Biochemist: An arginine on a helix stands out at this site, with acidic residues nearby and a strand alongside. The target is a bacterial citrate lyase acyl carrier protein: MKINQPAVAGTLESGDVMIRIAPLDTQDIDLQINSSVEKQFGDAIRTTILDVLARYNVRGVQLNVDDKGALDCILRARLEALLARASGIPALPWEDCQ

The starting binder is a nanobody, numbered sequentially along its chain: DVQLVESGGGLVNPGGSLRLSCAASGRTISDYDVGWFRQAPGKEREFVVAIWGNGRGNDAVSLEGRFTISRDNAKNTVYLQINSLRPEDTAVYYCASQRPDSNWIRWRAEAFDYWGQGTLVTVSS

Structure prediction before any mutation:
């Protein structure tokens, strides 16, 4: 999956997560995480983000994640929506119209 | 603190496969993010693939799907499997490590503290 443009998904409300993405000119990964539960769940949040990036073969991106205690499923959903927006894929991308 | 030694480079035919090894000493490699970088003649060092320290499920992000990273904690070694080799893959391949940070992932060459000497991969024709 090629990231072509900046995008934002999610909110800063309690139980949600806001994620910002921008493409880089290199193939580097630059991820910043700010989480209200980072001491207890920071490694789990990092693992979830890396799993999604690996699943869709996403590279050459800067991500900023502002987590307000989102459940794992919410974090995944927001990130997948974000990747669809940033790659120019239509709004129903991950369930794909097989 | 940690010393890294790459091995497994050599001459291979296009379409072939190669497995590079990065043996660590001085420290436990699973405590580090480990990345593979490569530098082709006349080019800047570029990110290939990385695996994060103490990671669950081997979540790795790669330059493309032909590159797979794995870790053997018993041997204190990280491997890079390169499949479907192309002439464009000809480069010196470097293993590098950094301490992981729960707030940051900086998988770029400038952020890695410890580097091996490199192993040359040449894809003929």
């Amino acid at each position: 999956m090629k990231i072509n443009q900046p995008a934002v998904a999610g909110t800063l409300e309690s139980g949600d997560v806001m994620i910002r993405i921008a493409p880089l000119d290199t193939q580097d990964i630059d991820l910043q995480i700010n989480s209200s539960v980072e001491k207890q769940f920071g490694d789990a949040i990092r693992t979830t983000i890396l799993d999604v990036l690996a699943r869709y073969n996403v590279r050459g991106v800067q991500l900023n994640v502002d987590d307000k205690g989102a459940l794992d499923c919410i974090l995944r959903a927001r990130l997948e929506a974000l990747l669809a927006r940033a790659s120019g894929i239509p709004a129903l991308p991950w369930e794909d119209c097989q | 603190d940690v010393q890294l030694v790459e091995s497994g480079g050599g001459l291979v035919n296009p379409g072939g496969s190669l497995r590079l090894s990065c043996a660590a000493s001085g420290r436990t490699i699973s405590d580090y993010d480990v990345g593979w970088f490569r530098q082709a003649p006349g080019k800047e060092r570029e990110f290939v693939v990385a695996i994060w320290g103490n990671g669950r499920g081997n979540d790795a992000v790669s330059l493309e799907g032909r590159f797979t990273i794995s870790r053997d904690n018993a041997k204190n070694t990280v491997y890079l499997q390169i499949n479907s080799l192309r002439p464009e893959d000809t480069a010196v391949y470097y293993c590098a490590s950094q301490r992981p940070d729960s707030n940051w992932i900086r998988w770029r060459a400038e952020a890695f503290d410890y580097w091996g000497q490199g192993t040359l991969v040449t894809v003929s024709s």

Structural biologist: That is target Arg46, one turn from Leu50, and the binder's CDR3 pairs with the neighboring strand from Ile29 to Ile33. Every structure and outcome here is computed, with no affinity measured.

Biochemist: Take I105Y with W107V. In CDR3, Ile105 packs against target Leu31, Arg46 and Leu50, and Trp107 against Ile29 and Leu50. Both form backbone hydrogen bonds with the strand. Explain what this step does to binding.

Structural biologist: It greatly impairs predicted binding, leaving no reliable pose. Tyrosine may crowd the space between strand and helix, or valine may cover too little.

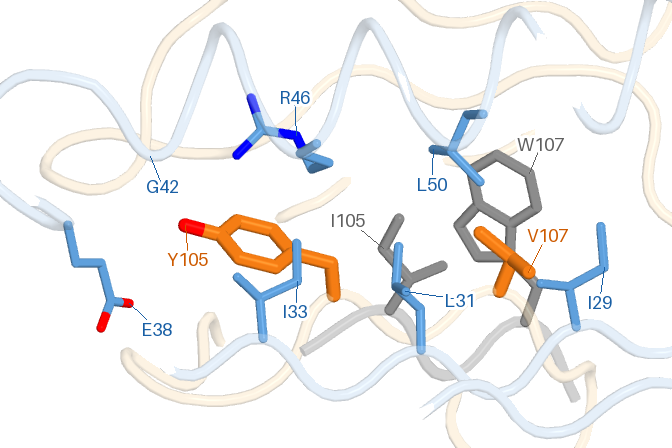
I105Y and W107V near target Ile29, Leu31 and Leu50, with old side chains gray, new ones orange and target residues blue. These views use one predicted model apiece and draw its polar contacts as dashes; some don't hold up in repeat predictions, and the text doesn't count them.

Biochemist: Trp52 in CDR2 rests on target Asp43, Arg46, Thr47 and Leu50, while Arg106 in CDR3 forms a salt bridge with Asp30. Could W52S with R106H give a tighter hold?

Structural biologist: No, a far looser predicted hold. The binder cannot be placed with confidence. A broad ring and a positive charge go together, so either could be responsible.

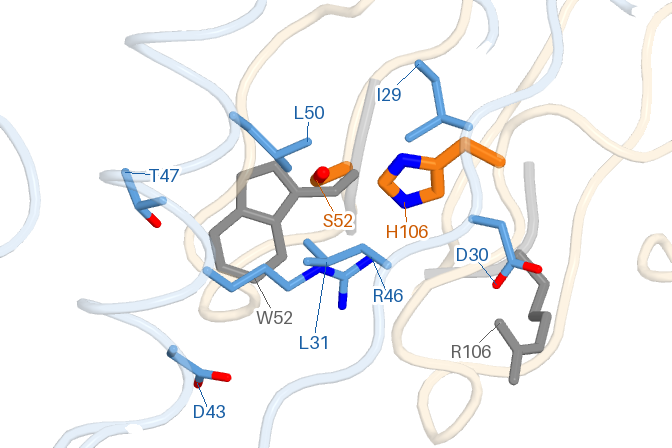
W52S and R106H overlaid on the earlier pose, near target Asp30, Arg46 and Leu50.

Biochemist: Neither Asp33 in CDR1 nor Pro100 in CDR3 touches the target consistently. If D33N and P100D were made, would binding suffer?

Structural biologist: Yes, predicted binding would suffer badly, with no dependable pose. Direct contacts don't explain it, though the proline may help shape CDR3.

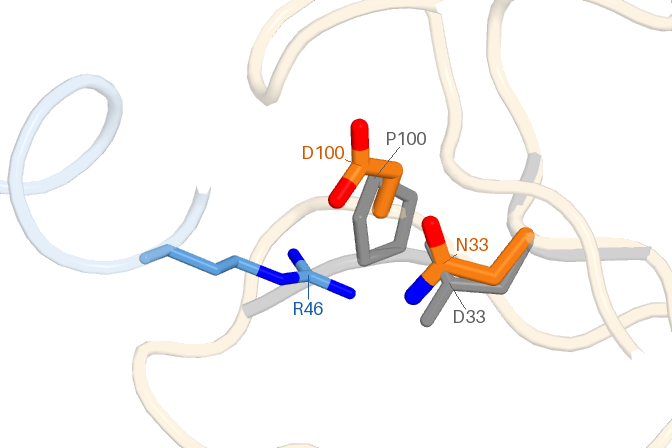
D33N and P100D overlaid on the earlier pose, near target Arg46.

Biochemist: Asn54 in CDR2 also lacks a steady contact. Suppose N54R were present. Would this be a poorer binder?

Structural biologist: Yes, a much poorer one in the prediction. No convincing complex emerges, and the contacts offer no reason.

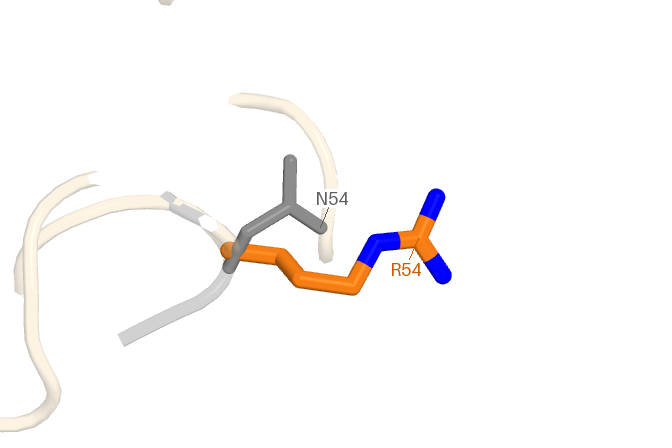
N54R overlaid on the earlier pose, with no target residue close enough to draw.

Biochemist: Ser102 in CDR3 grazes target Glu38, and Ile105 lies against Leu31, Arg46 and Leu50. Is binding preserved, improved or reduced following S102D with I105D?

Structural biologist: Sharply reduced, by prediction, and the pose becomes uncertain. One carboxylate would approach an acidic residue and the other would sit among leucines, both plausibly costly.

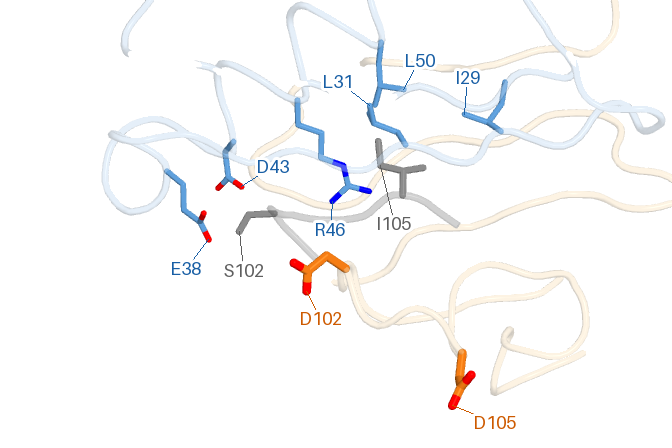
S102D and I105D overlaid on the earlier pose, near target Leu31, Glu38 and Leu50.

Biochemist: Is binding lost with R106H alone, at the arginine that bridges to target Asp30?

Structural biologist: Yes, predicted binding declines steeply, without a trustworthy pose. Histidine is shorter and mostly neutral, so it probably cannot replace arginine's polar reach. This replacement could account for the earlier result with W52S.

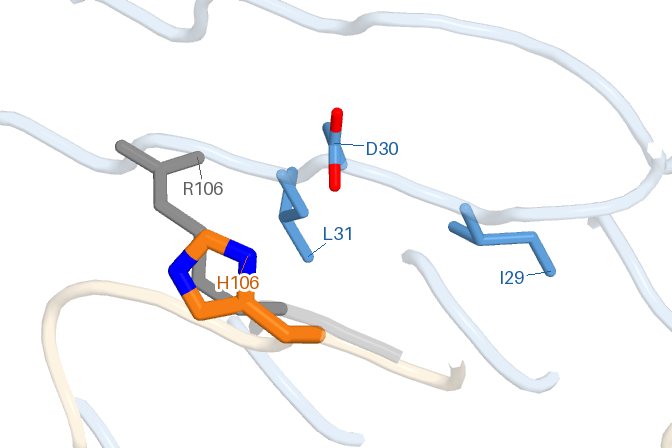
R106H near target Ile29, Asp30 and Leu31.

Biochemist: Explain what I105F does, where isoleucine meets target Leu31, Arg46 and Leu50.

Structural biologist: It severely impairs modelled binding, and no pose is secure. Phenylalanine is hydrophobic too, so the likely trouble is size or shape, which would also fit the tyrosine result.

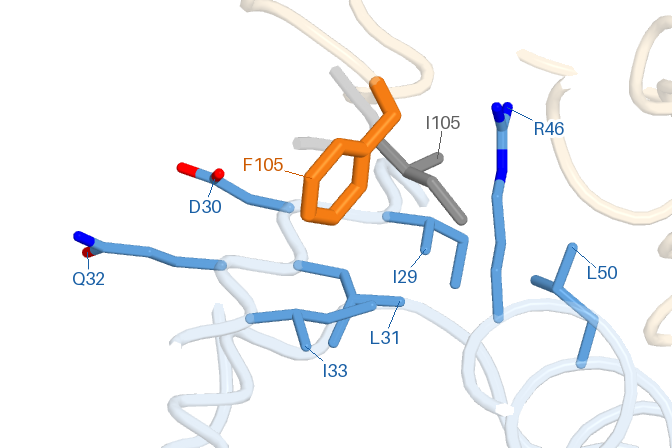
I105F overlaid on the earlier pose, near target Leu31, Arg46 and Leu50.

Biochemist: Asn103 in CDR3 pairs backbones with target Ile33 and hydrogen-bonds to Glu38. Could N103M tighten the hold?

Structural biologist: No, the predicted hold is far looser, with the placement unresolved. Methionine lacks the amide, which may help secure this end of the strand pairing.

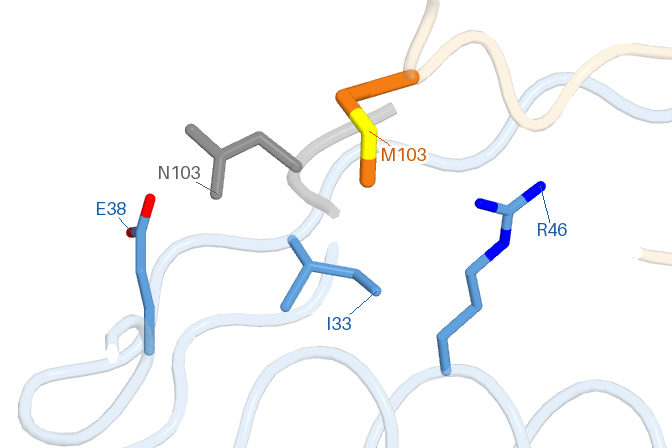
N103M overlaid on the earlier pose, near target Ile33, Glu38 and Arg46.

Biochemist: Return to Ile105 and Trp107, which pair with target Leu31 and Ile29 and share Leu50. If I105V and W107F were made, would binding suffer?

Structural biologist: No, predicted binding would improve, making this the running best. Both keep their backbone bonds and packing partners, and binder Ser102 now packs against target Gly42. Slightly smaller hydrophobic groups may let the loop settle closer, though neither replacement can be credited alone.

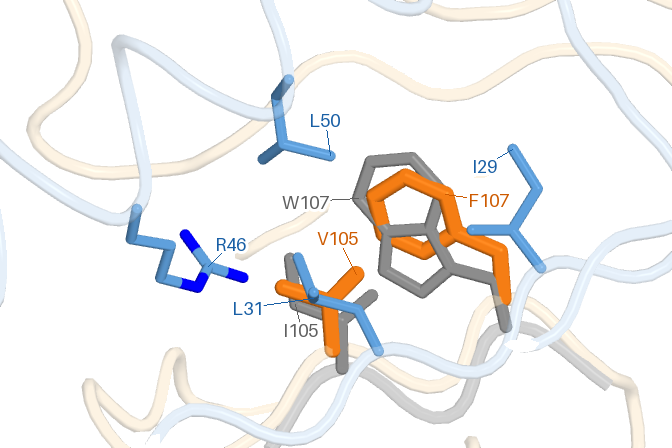
I105V and W107F near target Ile29, Leu31, Arg46 and Leu50.

Biochemist: On that design, Gly57 and Asp59 in CDR2 have no lasting target contacts. Suppose G57K and D59Y were present. Would the binder be poorer?

Structural biologist: Yes, far poorer as modelled, with no credible pose. No lost contact accounts for it, but the loop may need glycine's flexibility.

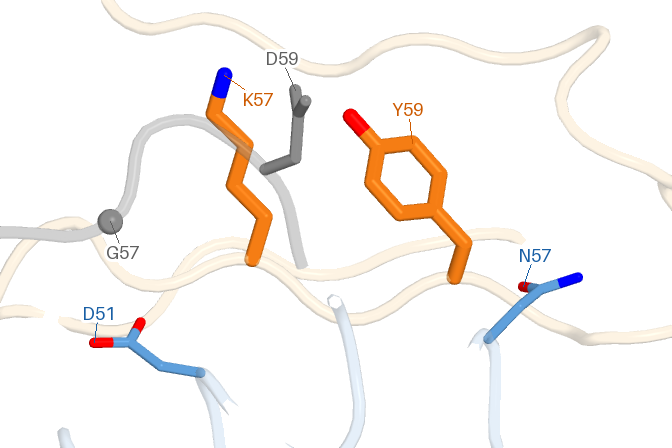
G57K and D59Y overlaid on the earlier pose, near target Asp51 and Asn57.

Biochemist: Gly55, like Gly57, makes no regular contact. Is binding preserved, improved or reduced following G55L with G57I?

Structural biologist: Greatly reduced in the prediction, which settles on no clear pose. Glycines permit turns that bulky residues resist, so CDR2 may be distorted.

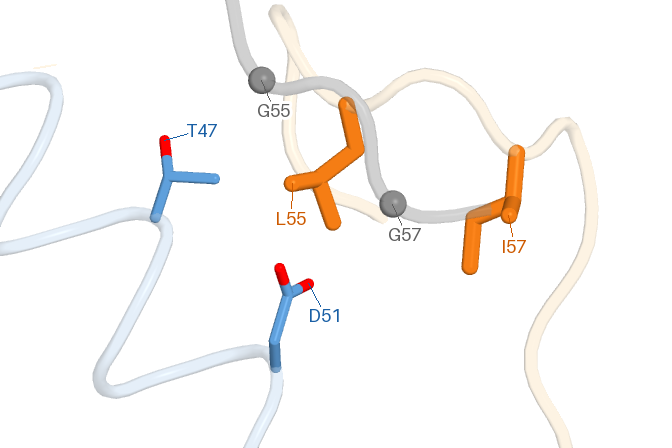
G55L and G57I near target Thr47 and Asp51.

Biochemist: Asn54 still has no steady partner, and the backbone of Asp101 in CDR3 hydrogen-bonds to target Arg46. Is binding lost with N54R plus D101A?

Structural biologist: No, predicted binding gains, and both join the running best. Arg54 forms a salt bridge with target Asp43, and Ala101 keeps the backbone bond. Binder Asn103 gains a bond to target Gln32 but loses bonds to Glu38 and Ile33, although its backbone pairing with Ile33 survives. Binder Trp104 leaves Gln32.

Added positive charge plausibly suits this acidic helix. Yet N54R alone fared badly on the starting design, so its value seems to depend on D101A, the earlier CDR3 replacements, or both.

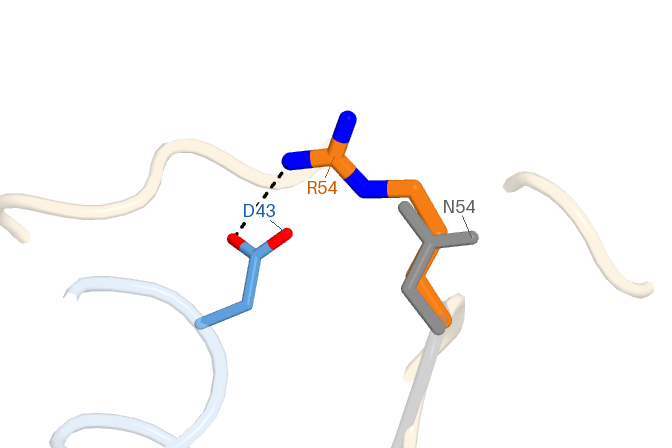
N54R near target Asp43.

Biochemist: Asn103 now bonds through its backbone to target Gln32 and Ile33, and packs against Glu38. Explain what N103I does.

Structural biologist: It impairs predicted binding. Isoleucine retains the Ile33 pairing and Glu38 packing, but the Gln32 bond disappears. Taken with methionine, this suggests that a small polar residue suits the position better than a hydrophobic one.

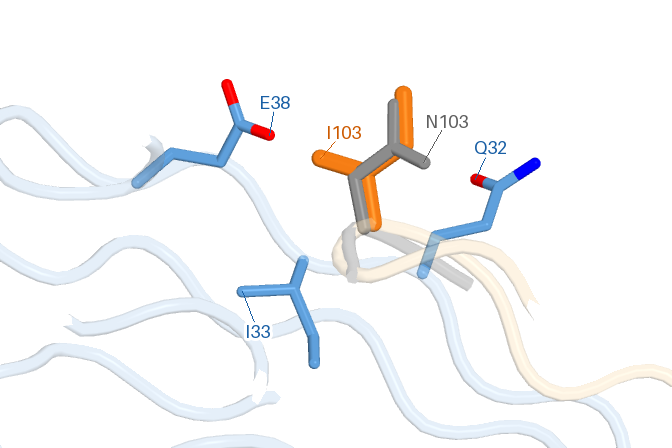
N103I near target Gln32, Ile33 and Glu38.

Biochemist: In the running best, Trp52 packs only against target Leu50. Could W52S alone give a tighter hold?

Structural biologist: Yes, a tighter predicted hold, and it is carried forward. Ser52 hydrogen-bonds to target Arg46. Binder Arg54 adds packing against Asp43, while binder Arg56 lies against Thr47 and forms a salt bridge with Asp51. Phe107 loses its contact with target Leu50. Removing the large ring probably lets CDR2 bring its arginines up to the helix.

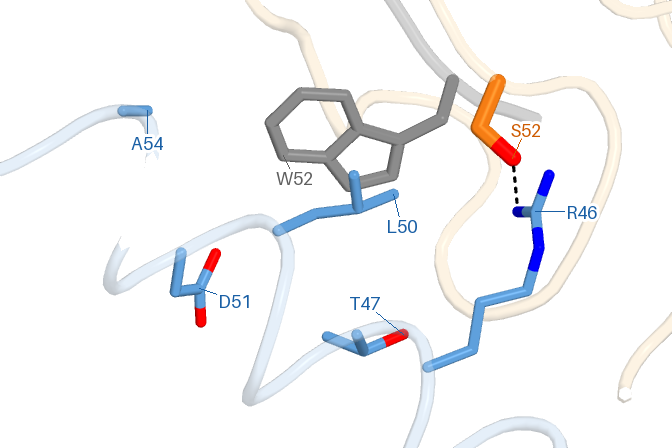
W52S near target Arg46, Thr47, Leu50 and Asp51.

Biochemist: Arg54 now packs and bridges with target Asp43, while Ser102 bonds to Glu38 and touches Gly42. If R54G and S102T were made, would binding suffer?

Structural biologist: Yes, predicted binding would suffer heavily. Gly54 has no steady contact. Thr102 packs against target Glu38 and Gly42, but its hydrogen bond goes to Asp43. Binder Ser52 and Arg56 also lose their links to the helix. Arg54 may anchor CDR2, though threonine could share the blame.

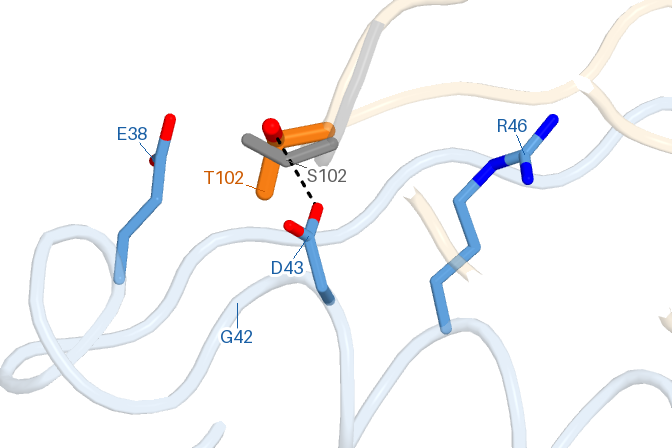
S102T near target Glu38, Gly42, Asp43 and Arg46.

Biochemist: Ser102 meets target Glu38 and Gly42, and Val105 packs against Leu31, Arg46 and Leu50. Suppose S102G and V105G were present. Would the binder be poorer?

Structural biologist: Yes, much poorer by prediction, with no well-defined pose. Two glycines remove a hydroxyl and a hydrophobic anchor, and probably loosen CDR3.

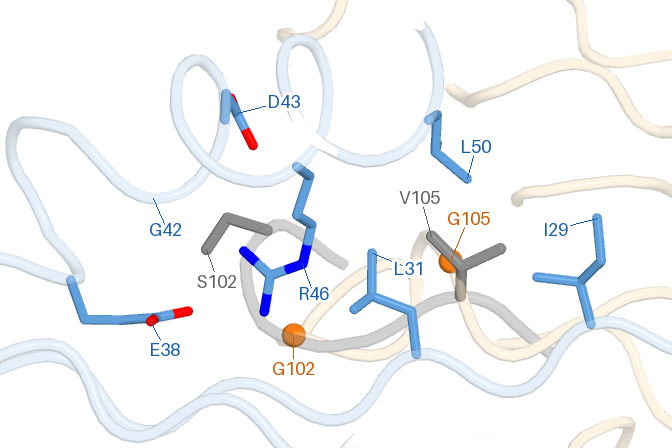
S102G and V105G near target Leu31, Glu38, Gly42 and Leu50.

Biochemist: Asp59 now hydrogen-bonds to target Thr47 and packs against it and Leu50, close to the like-charged Asp51. Arg106 bonds to target Gln32. Is binding preserved, improved or reduced following D59Y with R106H?

Structural biologist: Strongly reduced, as computed, and the pose is unreliable. Any relief of repulsion may be outweighed by lost hydrogen bonds. R106H was already damaging alone, so tyrosine's share is unclear.

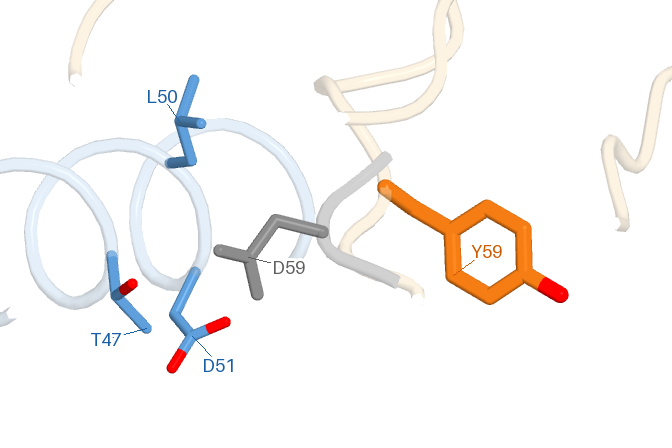
D59Y overlaid on the earlier pose, near target Thr47, Leu50 and Asp51.

Biochemist: Which design comes out best overall?

Structural biologist: The one carrying W52S, N54R, D101A, I105V and W107F, with a confidently modelled interface and far better predicted binding than the start: DVQLVESGGGLVNPGGSLRLSCAASGRTISDYDVGWFRQAPGKEREFVVAISGRGRGNDAVSLEGRFTISRDNAKNTVYLQINSLRPEDTAVYYCASQRPASNWVRFRAEAFDYWGQGTLVTVSS

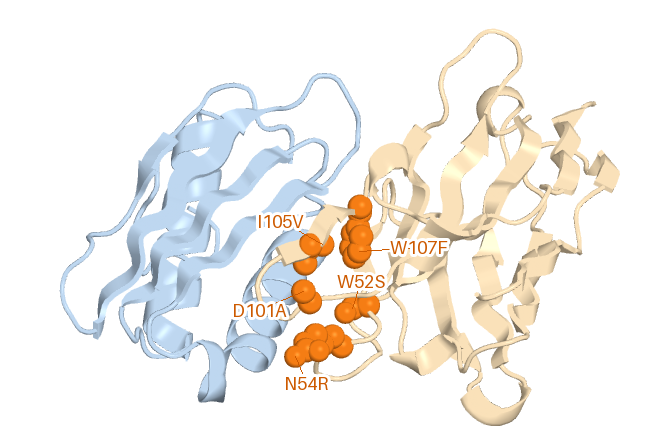
The final complex, with the target pale blue, the binder pale orange and side chains that differ from the start as orange spheres.

Biochemist: So what does this target want from a binder?

Structural biologist: The predictions favor a CDR3 whose positions 103, 105 and 107 pair backbones with target Ile33, Leu31 and Ile29. That goes with asparagine at 103, a compact branched hydrophobe such as valine at 105, and an aromatic such as phenylalanine at 107. Arginine is favored at 106, while binder Arg108 bridges to target Asp30 and Ser102 bonds to Glu38.

Along the helix they favor complementary polar groups. Binder Arg54 and Arg56 meet target Asp43 and Asp51, while target Arg46 is held by binder Asp33, a small Ser52 and the CDR3 backbone. The gains at 52 and 54 appear only alongside other replacements.

They disfavor an aromatic at 105, hydrophobes at 103 and histidine at 106. With less certainty, since these come in pairs, they also argue against acids or glycines at 102 and 105, and against replacing Asp33, Pro100 or the CDR2 glycines at 55 and 57.